# Designing a minibinder against an HPr family phosphocarrier protein

The target is an HPr family phosphocarrier protein from Desulfobacterales.

Target sequence: MRSPDMYSANVVVSNKLGLHARPAAQIAKRAERARAGVWLISGNEEADAKSVISILMLACQRGTVVTIRAEHRMDIEVLNNIKALIENDSL

Starting binder sequence: SESEEIIRRIRKGLKKIMMAPARGMDEILKEMGISEETRFEILEAYVESLLEIKRKIIEAAKKEL

The two are predicted to dock like this:
């Protein structure tokens, strides 16, 4: 039985300034480790998680729910790292 | 609705228009050896300005549609 190679998780943005330059850069740095595509989705907007500019254009504010989507199951660890970055405001 | 679809198309077009100059600026700053920290500060200011413009355009479109 084949499982889908795509995984997703929801996360709430904890940073009071939202996904501004510093968190966006840290997300992109982690996403660069992914073997396939990793995406951030907010409402009808989608961002390439490897692109700082794309993430900034989402304009995600504190309290926004962001969906993280990994195209490949080998990237679940990357997905979880990005989730932690967004929800723990450690950036 | 038809109005919502038109707004969606405008939003997509604005994103496309805004991405290329931002990427171009970032590439130039990298090539000049501007530190990563300074480069991201510049990009953040640029994107914040673009998002304000986008917000105003979308608001105007919603009033008309």
């Amino acid at each position: 039985m084949r499982s889908p190679d795509m995984y997703s998780a929801n996360v709430v943005v904890s940073n009071k300034l939202g996904l501004h330059a510093r968190p966006a850069a840290q997300i992109a740095k982690r996403a660069e480790r992914a073997r396939a595509g990793v995406w951030l989705i907010s409402g009808n907007e989608e961002a390439d998680a490897k692109s700082v500019i794309s993430i900034l254009m989402l304009a995600c504010q504190r309290g926004t729910v962001v969906t993280i989507r990994a195209e490949h199951r080998m990237d679940i660890e990357v997905l979880n790292n990005i989730k932690a970055l967004i929800e723990n405001d450690s950036l | 609705s038809e109005s919502e679809e038109i707004i969606r198309r405008i939003r997509k077009g604005l994103k496309k228009i805004m991405m290329a100059p931002a990427r171009g600026m970032d590439e130039i700053l990298k090539e000049m050896g501007i530190s990563e920290e300074t480069r991201f500060e510049i990009l953040e200011a640029y994107v914040e300005s673009l998002l304000e413009i986008k917000r105003k355009i979308i608001e105007a479109a919603k009033k008309e549609l």

All structures and outcomes here are computer predictions of binding, not measurements.

## Trial 1: A22R + E44Y

The calculation disfavors A22R + E44Y. In the parent, binder Ala22 on helix 1 rests against target Ile53, and binder Glu44 on helix 2 lies against target Ala21. Both replacements are bulkier and may crowd these sites, but the variant cannot be placed on the target with confidence. The parent is kept.

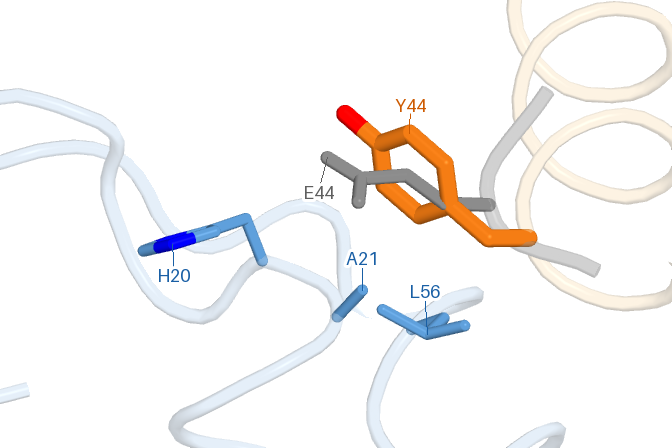
E44Y beside target His20, Ala21 and Leu56, with the old side chain in gray, the new one in orange and target residues in blue. These views use one predicted model apiece and draw its polar contacts as dashes; the description keeps to bonds found in a majority of the models.

## Trial 2: M18V + K63A

M18V + K63A is neither favored nor disfavored. The first mutation shortens a helix 1 methionine that touches target Met57, and the second trims a helix 2 lysine with no lasting target contact. The modelled binding mode is too uncertain to explain the result, and neither mutation is retained.

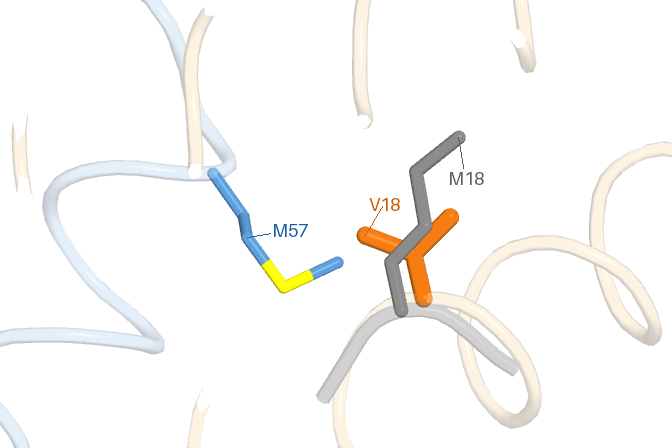
M18V beside target Met57.

## Trial 3: R11A + A22F + R23N + E44A

This set is disfavored by the calculation. In the parent, binder Arg11 grazes target Glu45, binder Ala22 and Arg23 meet target Ile53, and binder Glu44 meets target Ala21. No reliable arrangement emerges for the variant, so the loss cannot be traced to any one substitution. The parent stands.

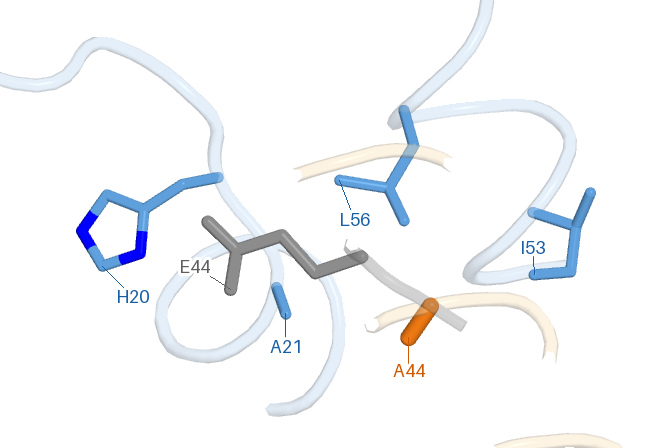
E44A with target His20, Ala21, Ile53 and Leu56.

## Trial 4: E44D

The calculation strongly favors E44D, and the variant becomes the parent. Where binder Glu44 only lay against target Ala21, Asp44 fits against both His20 and Ala21 and hydrogen-bonds to the Ala21 backbone. One helical turn away, binder Phe40 gains contact with target Ala21 and Arg22.

Aspartate has the charge of glutamate but is one methylene shorter. It probably sets its carboxylate against the backbone at the start of this target helix with less flexibility to give up, while letting helix 2 settle closer.

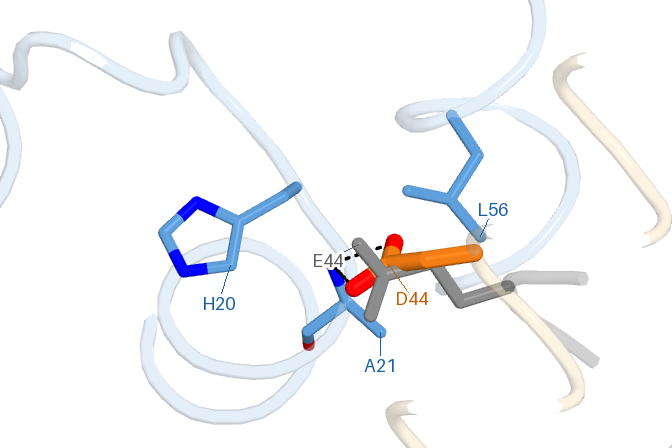
E44D with target His20, Ala21 and Leu56.

## Trial 5: R23Q + D26K + V47M

Together, these mutations are favored, and all are carried forward. On helix 1, Arg23 and Asp26 only brush target Ile53 in the parent. Gln23 now lies against it, and Lys26 reaches both Val52 and Ile53. On helix 2, Met47 extends the valine's contact with target Leu56 to include Met57. Binder Leu43 also gains target Ala21, and Asp44 adds a hydrogen bond to target His20.

Fuller coverage of the hydrophobic patch is a plausible cause, since even lysine and glutamine can pack through their methylene groups. The individual contributions are unresolved.

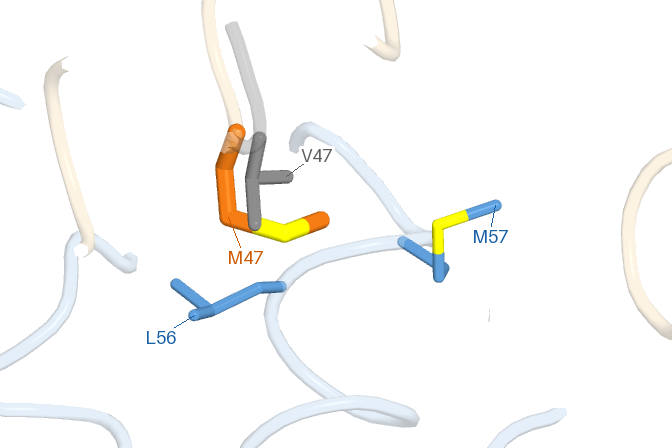
V47M with target Leu56 and Met57.

## Trial 6: A22Q + L43D

A22Q + L43D is heavily disfavored and is discarded. In the parent, binder Ala22 touches target Ile53, while Leu43 sits among target Ala21, Ile53 and Leu56. The variant has no dependable docked structure. A carboxylate would be costly to bury in these nonpolar surroundings, though the larger, polar Gln22 may also contribute.

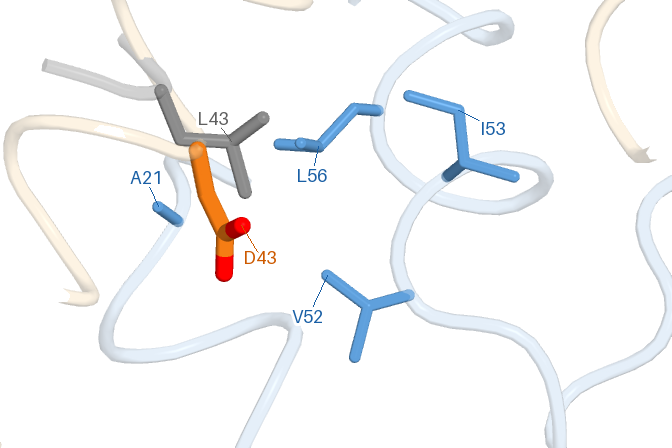
L43D with target Ala21, Val52, Ile53 and Leu56.

## Trial 7: R11N + M18Q + D44E

The calculation disfavors this combination by a wide margin, so the parent remains. Binder Asn11 hydrogen-bonds to target Glu45, which the arginine only skimmed, and binder Lys15 gains a salt bridge to the same residue. However, Gln18 nearly loses the methionine's contact with target Met57.

Binder Glu44 keeps the bond to the target Ala21 backbone but lacks the one to His20. Binder Leu43 and Leu51 part from target Ala21 and Ala59, respectively. Given trial 4, the longer acid is a likely culprit, and the new polar contacts do not compensate.

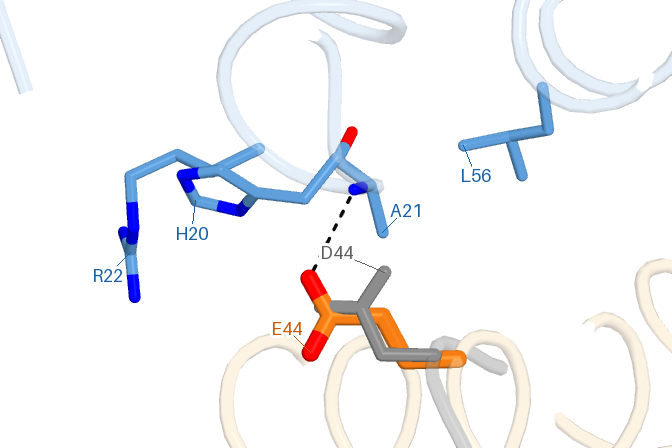
D44E with target His20, Ala21, Arg22 and Leu56.

## Trial 8: E37D + D44E + M47V

E37D + D44E + M47V is also strongly disfavored and is dropped. Binder Asp37 preserves the salt bridge to target Arg22, and Val47 still touches target Leu56 and Met57. Glu44 again bonds to the target Ala21 backbone but not to His20.

Elsewhere, binder Met19 takes over from Met18 against target Met57, Lys26 leaves target Ile53, and Leu43 leaves target Ala21. Substitutions that look conservative appear to shift the seating of both helices, with Glu44 the feature shared with trial 7.

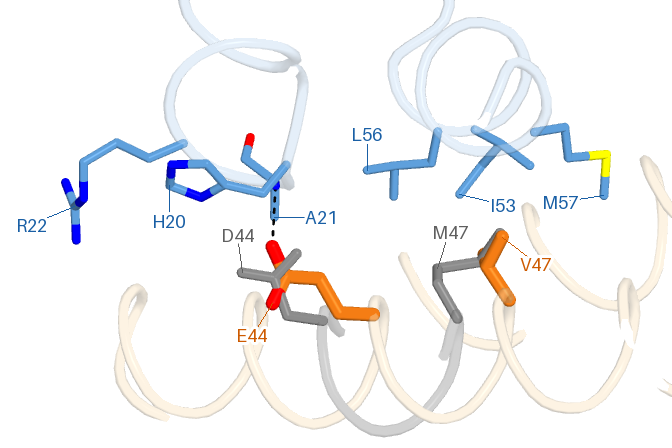
D44E and M47V with target His20, Ala21, Arg22, Ile53, Leu56 and Met57.

## Trial 9: M19Y + F40H

The calculation is essentially indifferent to M19Y + F40H. Binder Tyr19 keeps the methionine's contact with target Ile53, exchanges Ser54 for Met57 and hydrogen-bonds to Ser51. Binder His40 holds target Ala21 and Arg22 but gives up the phenylalanine's contact with Ala25, and binder Leu51 loses target Met57. Gains and losses may cancel, and the parent is unchanged.

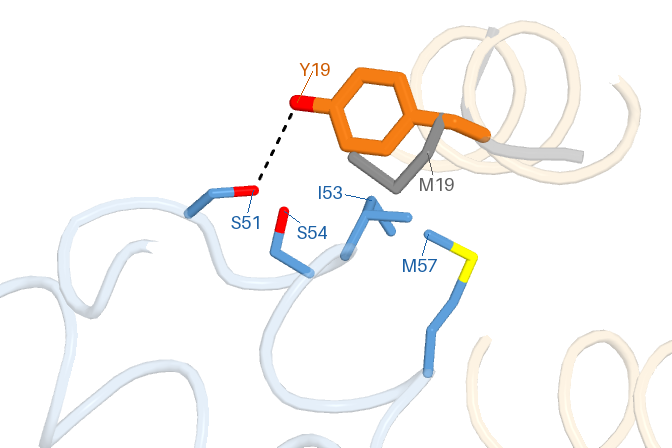
M19Y with target Ser51, Ile53, Ser54 and Met57.

## Trial 10: M19F + S35D

M19F + S35D is favored by the calculation and supplies the next parent. Binder Phe19 covers target Ile53 and Ser54, as the methionine did, while loop position 35 has no steady target contact before or after. Binder Lys15 gains a salt bridge to target Glu45, and Asp44 loses its hydrogen bond to target His20, suggesting that this bond is dispensable. A rigid ring may fit the surface better, but the contacts do not clearly explain the gain.

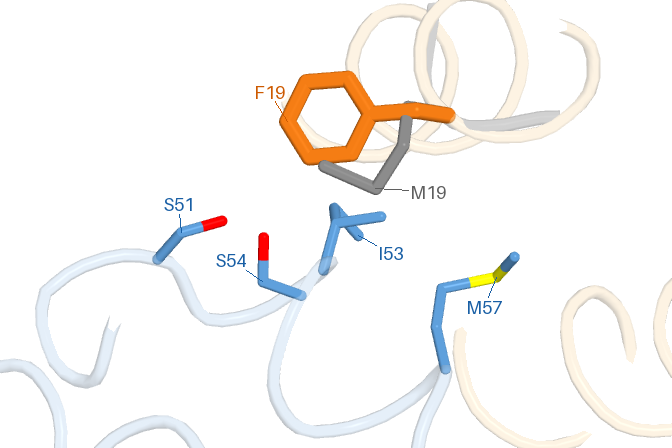
M19F with target Ser51, Ile53, Ser54 and Met57.

## Trial 11: R8E + K26S

The calculation disfavors R8E + K26S, and neither mutation is kept. Binder Arg8 has no stable partner on the target, whereas Glu8 brings a negative charge near target Glu45. Binder Ser26 only grazes target Ile53, where the lysine covered both it and Val52. Charge repulsion, lost packing or both could account for the decline.

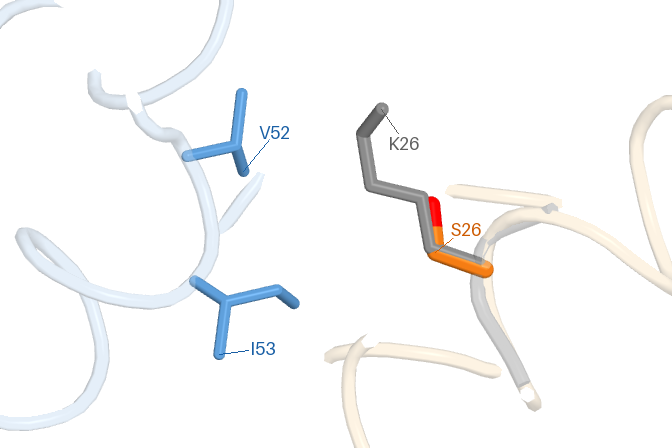
K26S with target Val52 and Ile53.

## Trial 12: E48N

E48N leaves the predicted binding about the same. Neither the glutamate nor the asparagine at this helix 2 position engages the target consistently, so the charge seems to matter little. The parent retains Glu48.

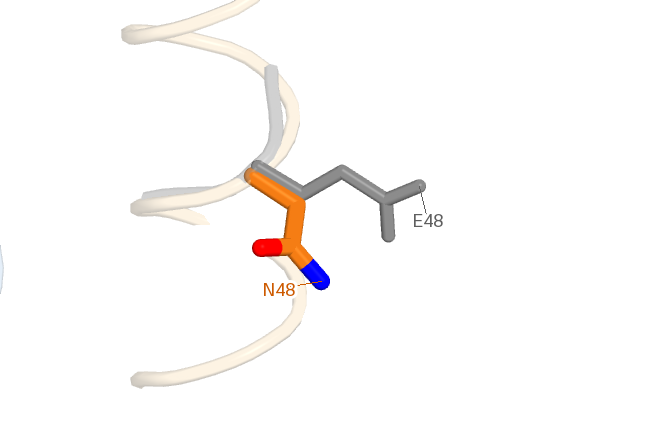
E48N, with no target residue near enough to be drawn.

## Trial 13: R8E + K15Y + M25L + Y46F

This group is favored, and the variant replaces the parent. Binder Lys15 had a salt bridge to target Glu45, a hydrogen bond to the target Glu46 backbone and contact with target Met57. Tyr15 stays against Met57 and hydrogen-bonds to target Ser54 instead, while binder Lys54 now pairs with Glu45.

Binder positions 8, 25 and 46 make no persistent target contact in either design, and Glu8 does not show the close approach to Glu45 seen in trial 11. Tyrosine, with a ring for packing and a hydroxyl for bonding, is the most direct explanation, although indirect effects of the other mutations remain possible.

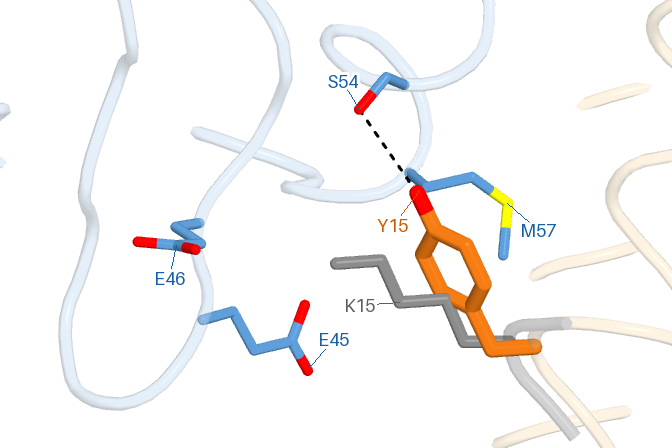
K15Y with target Glu45, Glu46, Ser54 and Met57.

## Trial 14: I53K

The calculation shows no clear preference for I53K. This is the binder's Ile53, on helix 2, and neither it nor the lysine has a lasting contact with the target. That probably explains why so large a chemical change is tolerated. The mutation is not adopted.

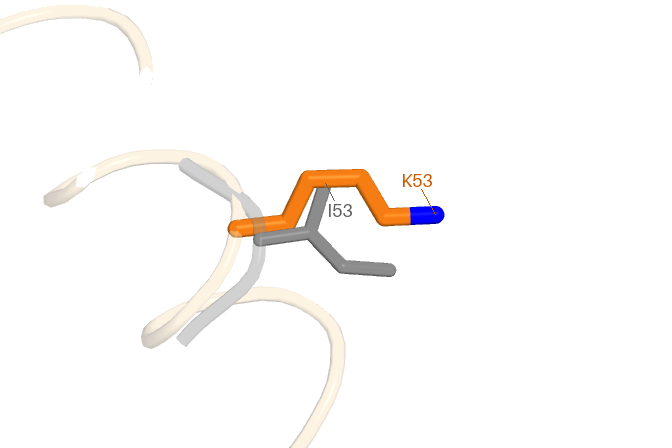
Binder I53K, with no target residue close enough to appear.

## Trial 15: Y15K + Q23E + R39K + D44E

This combination is sharply disfavored, leaving the parent in place. Binder Lys15 trades the tyrosine's contacts with target Ser54 and Met57 for a bond to the target Glu46 backbone. Binder Glu23 still lies on target Ile53, and position 39 remains out of contact. Binder Phe19 gains target Met57, while Leu51 loses target Ala59.

The parent's Asp44 is again modelled bonding to target His20, whereas Glu44 keeps only the Ala21 backbone bond. Another large loss accompanying D44E supports a preference for the shorter acid, though removing Tyr15 may add to it.

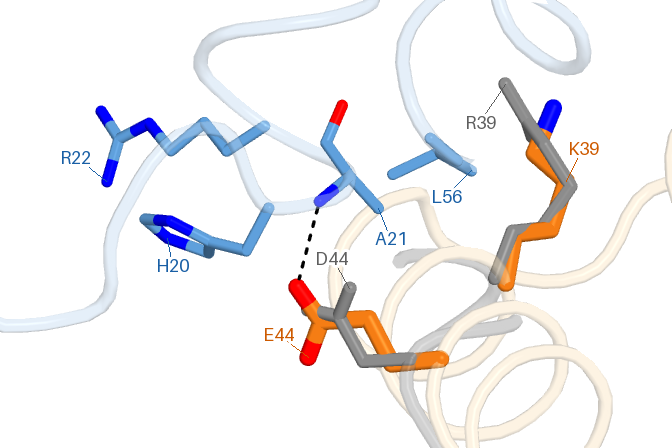
D44E and R39K with target His20, Ala21, Arg22 and Leu56.

## Trial 16: R39K

Alone, R39K is neutral in the calculation and is not carried forward. It conserves the positive charge at a helix 2 position where neither residue holds on to the target. It is therefore unlikely to have caused the loss in trial 15.

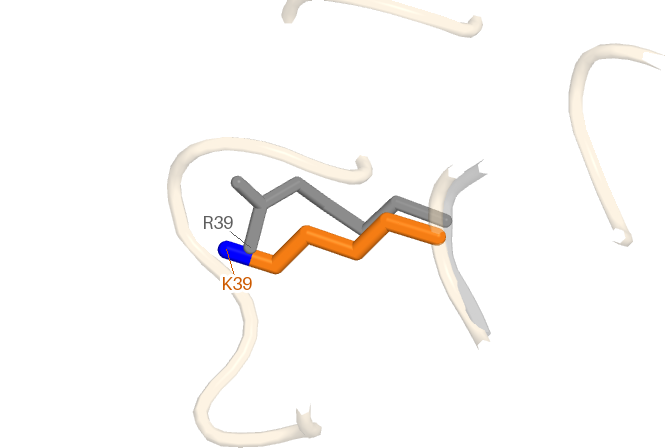
R39K, with no target residue within drawing range.

## The final design

The best design comes from trial 13 and combines R8E + K15Y + M19F + R23Q + M25L + D26K + S35D + E44D + Y46F + V47M. The calculation strongly favors it over the starting binder, and its interface is predicted with confidence.

Final binder sequence: SESEEIIERIRKGLYKIMFAPAQGLKEILKEMGIDEETRFEILDAFMESLLEIKRKIIEAAKKEL

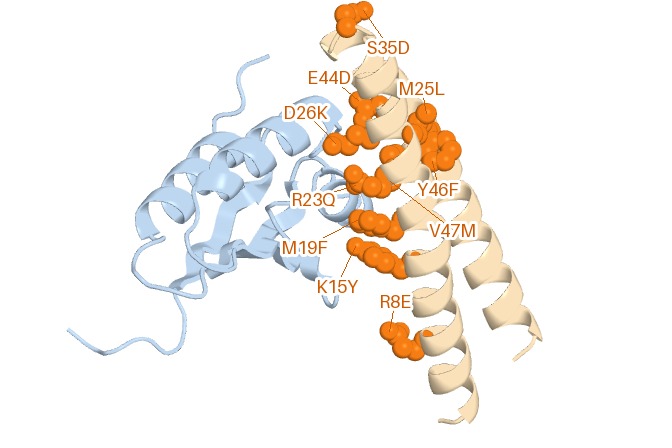
The final complex, with the target in pale blue, the binder in pale orange and side chains that differ from the start as orange spheres.

## What this target wants from a binder

The predictions most clearly favor aspartate at binder position 44, against target His20 and the backbone of Ala21. Glutamate can make the same backbone bond, yet fares much worse, so side-chain length appears decisive.

They also favor broad coverage of the target's hydrophobic face. Binder Phe19, the small Ala22 and the methylene groups of Gln23 and Lys26 surround target Ile53. On helix 2, Phe40 covers target Ala21, Arg22 and Ala25, while the nonpolar Leu43, Met47 and Leu51 span target Ala21, Ile53, Leu56, Met57 and Ala59. At the edges, binder Tyr15 joins packing on target Met57 with a hydrogen bond to Ser54. An acid at binder position 37 pairs with target Arg22, and binder Lys54 pairs with target Glu45. These preferences rest on grouped mutations or modelled contacts and are less certain.

The predictions argue against glutamate at binder position 44 and, more tentatively, against larger residues at 22, a charge at 43 and a short side chain at 26. The substitutions tried at binder positions 39, 48 and 53, which lack steady target contacts, offer no predicted gain.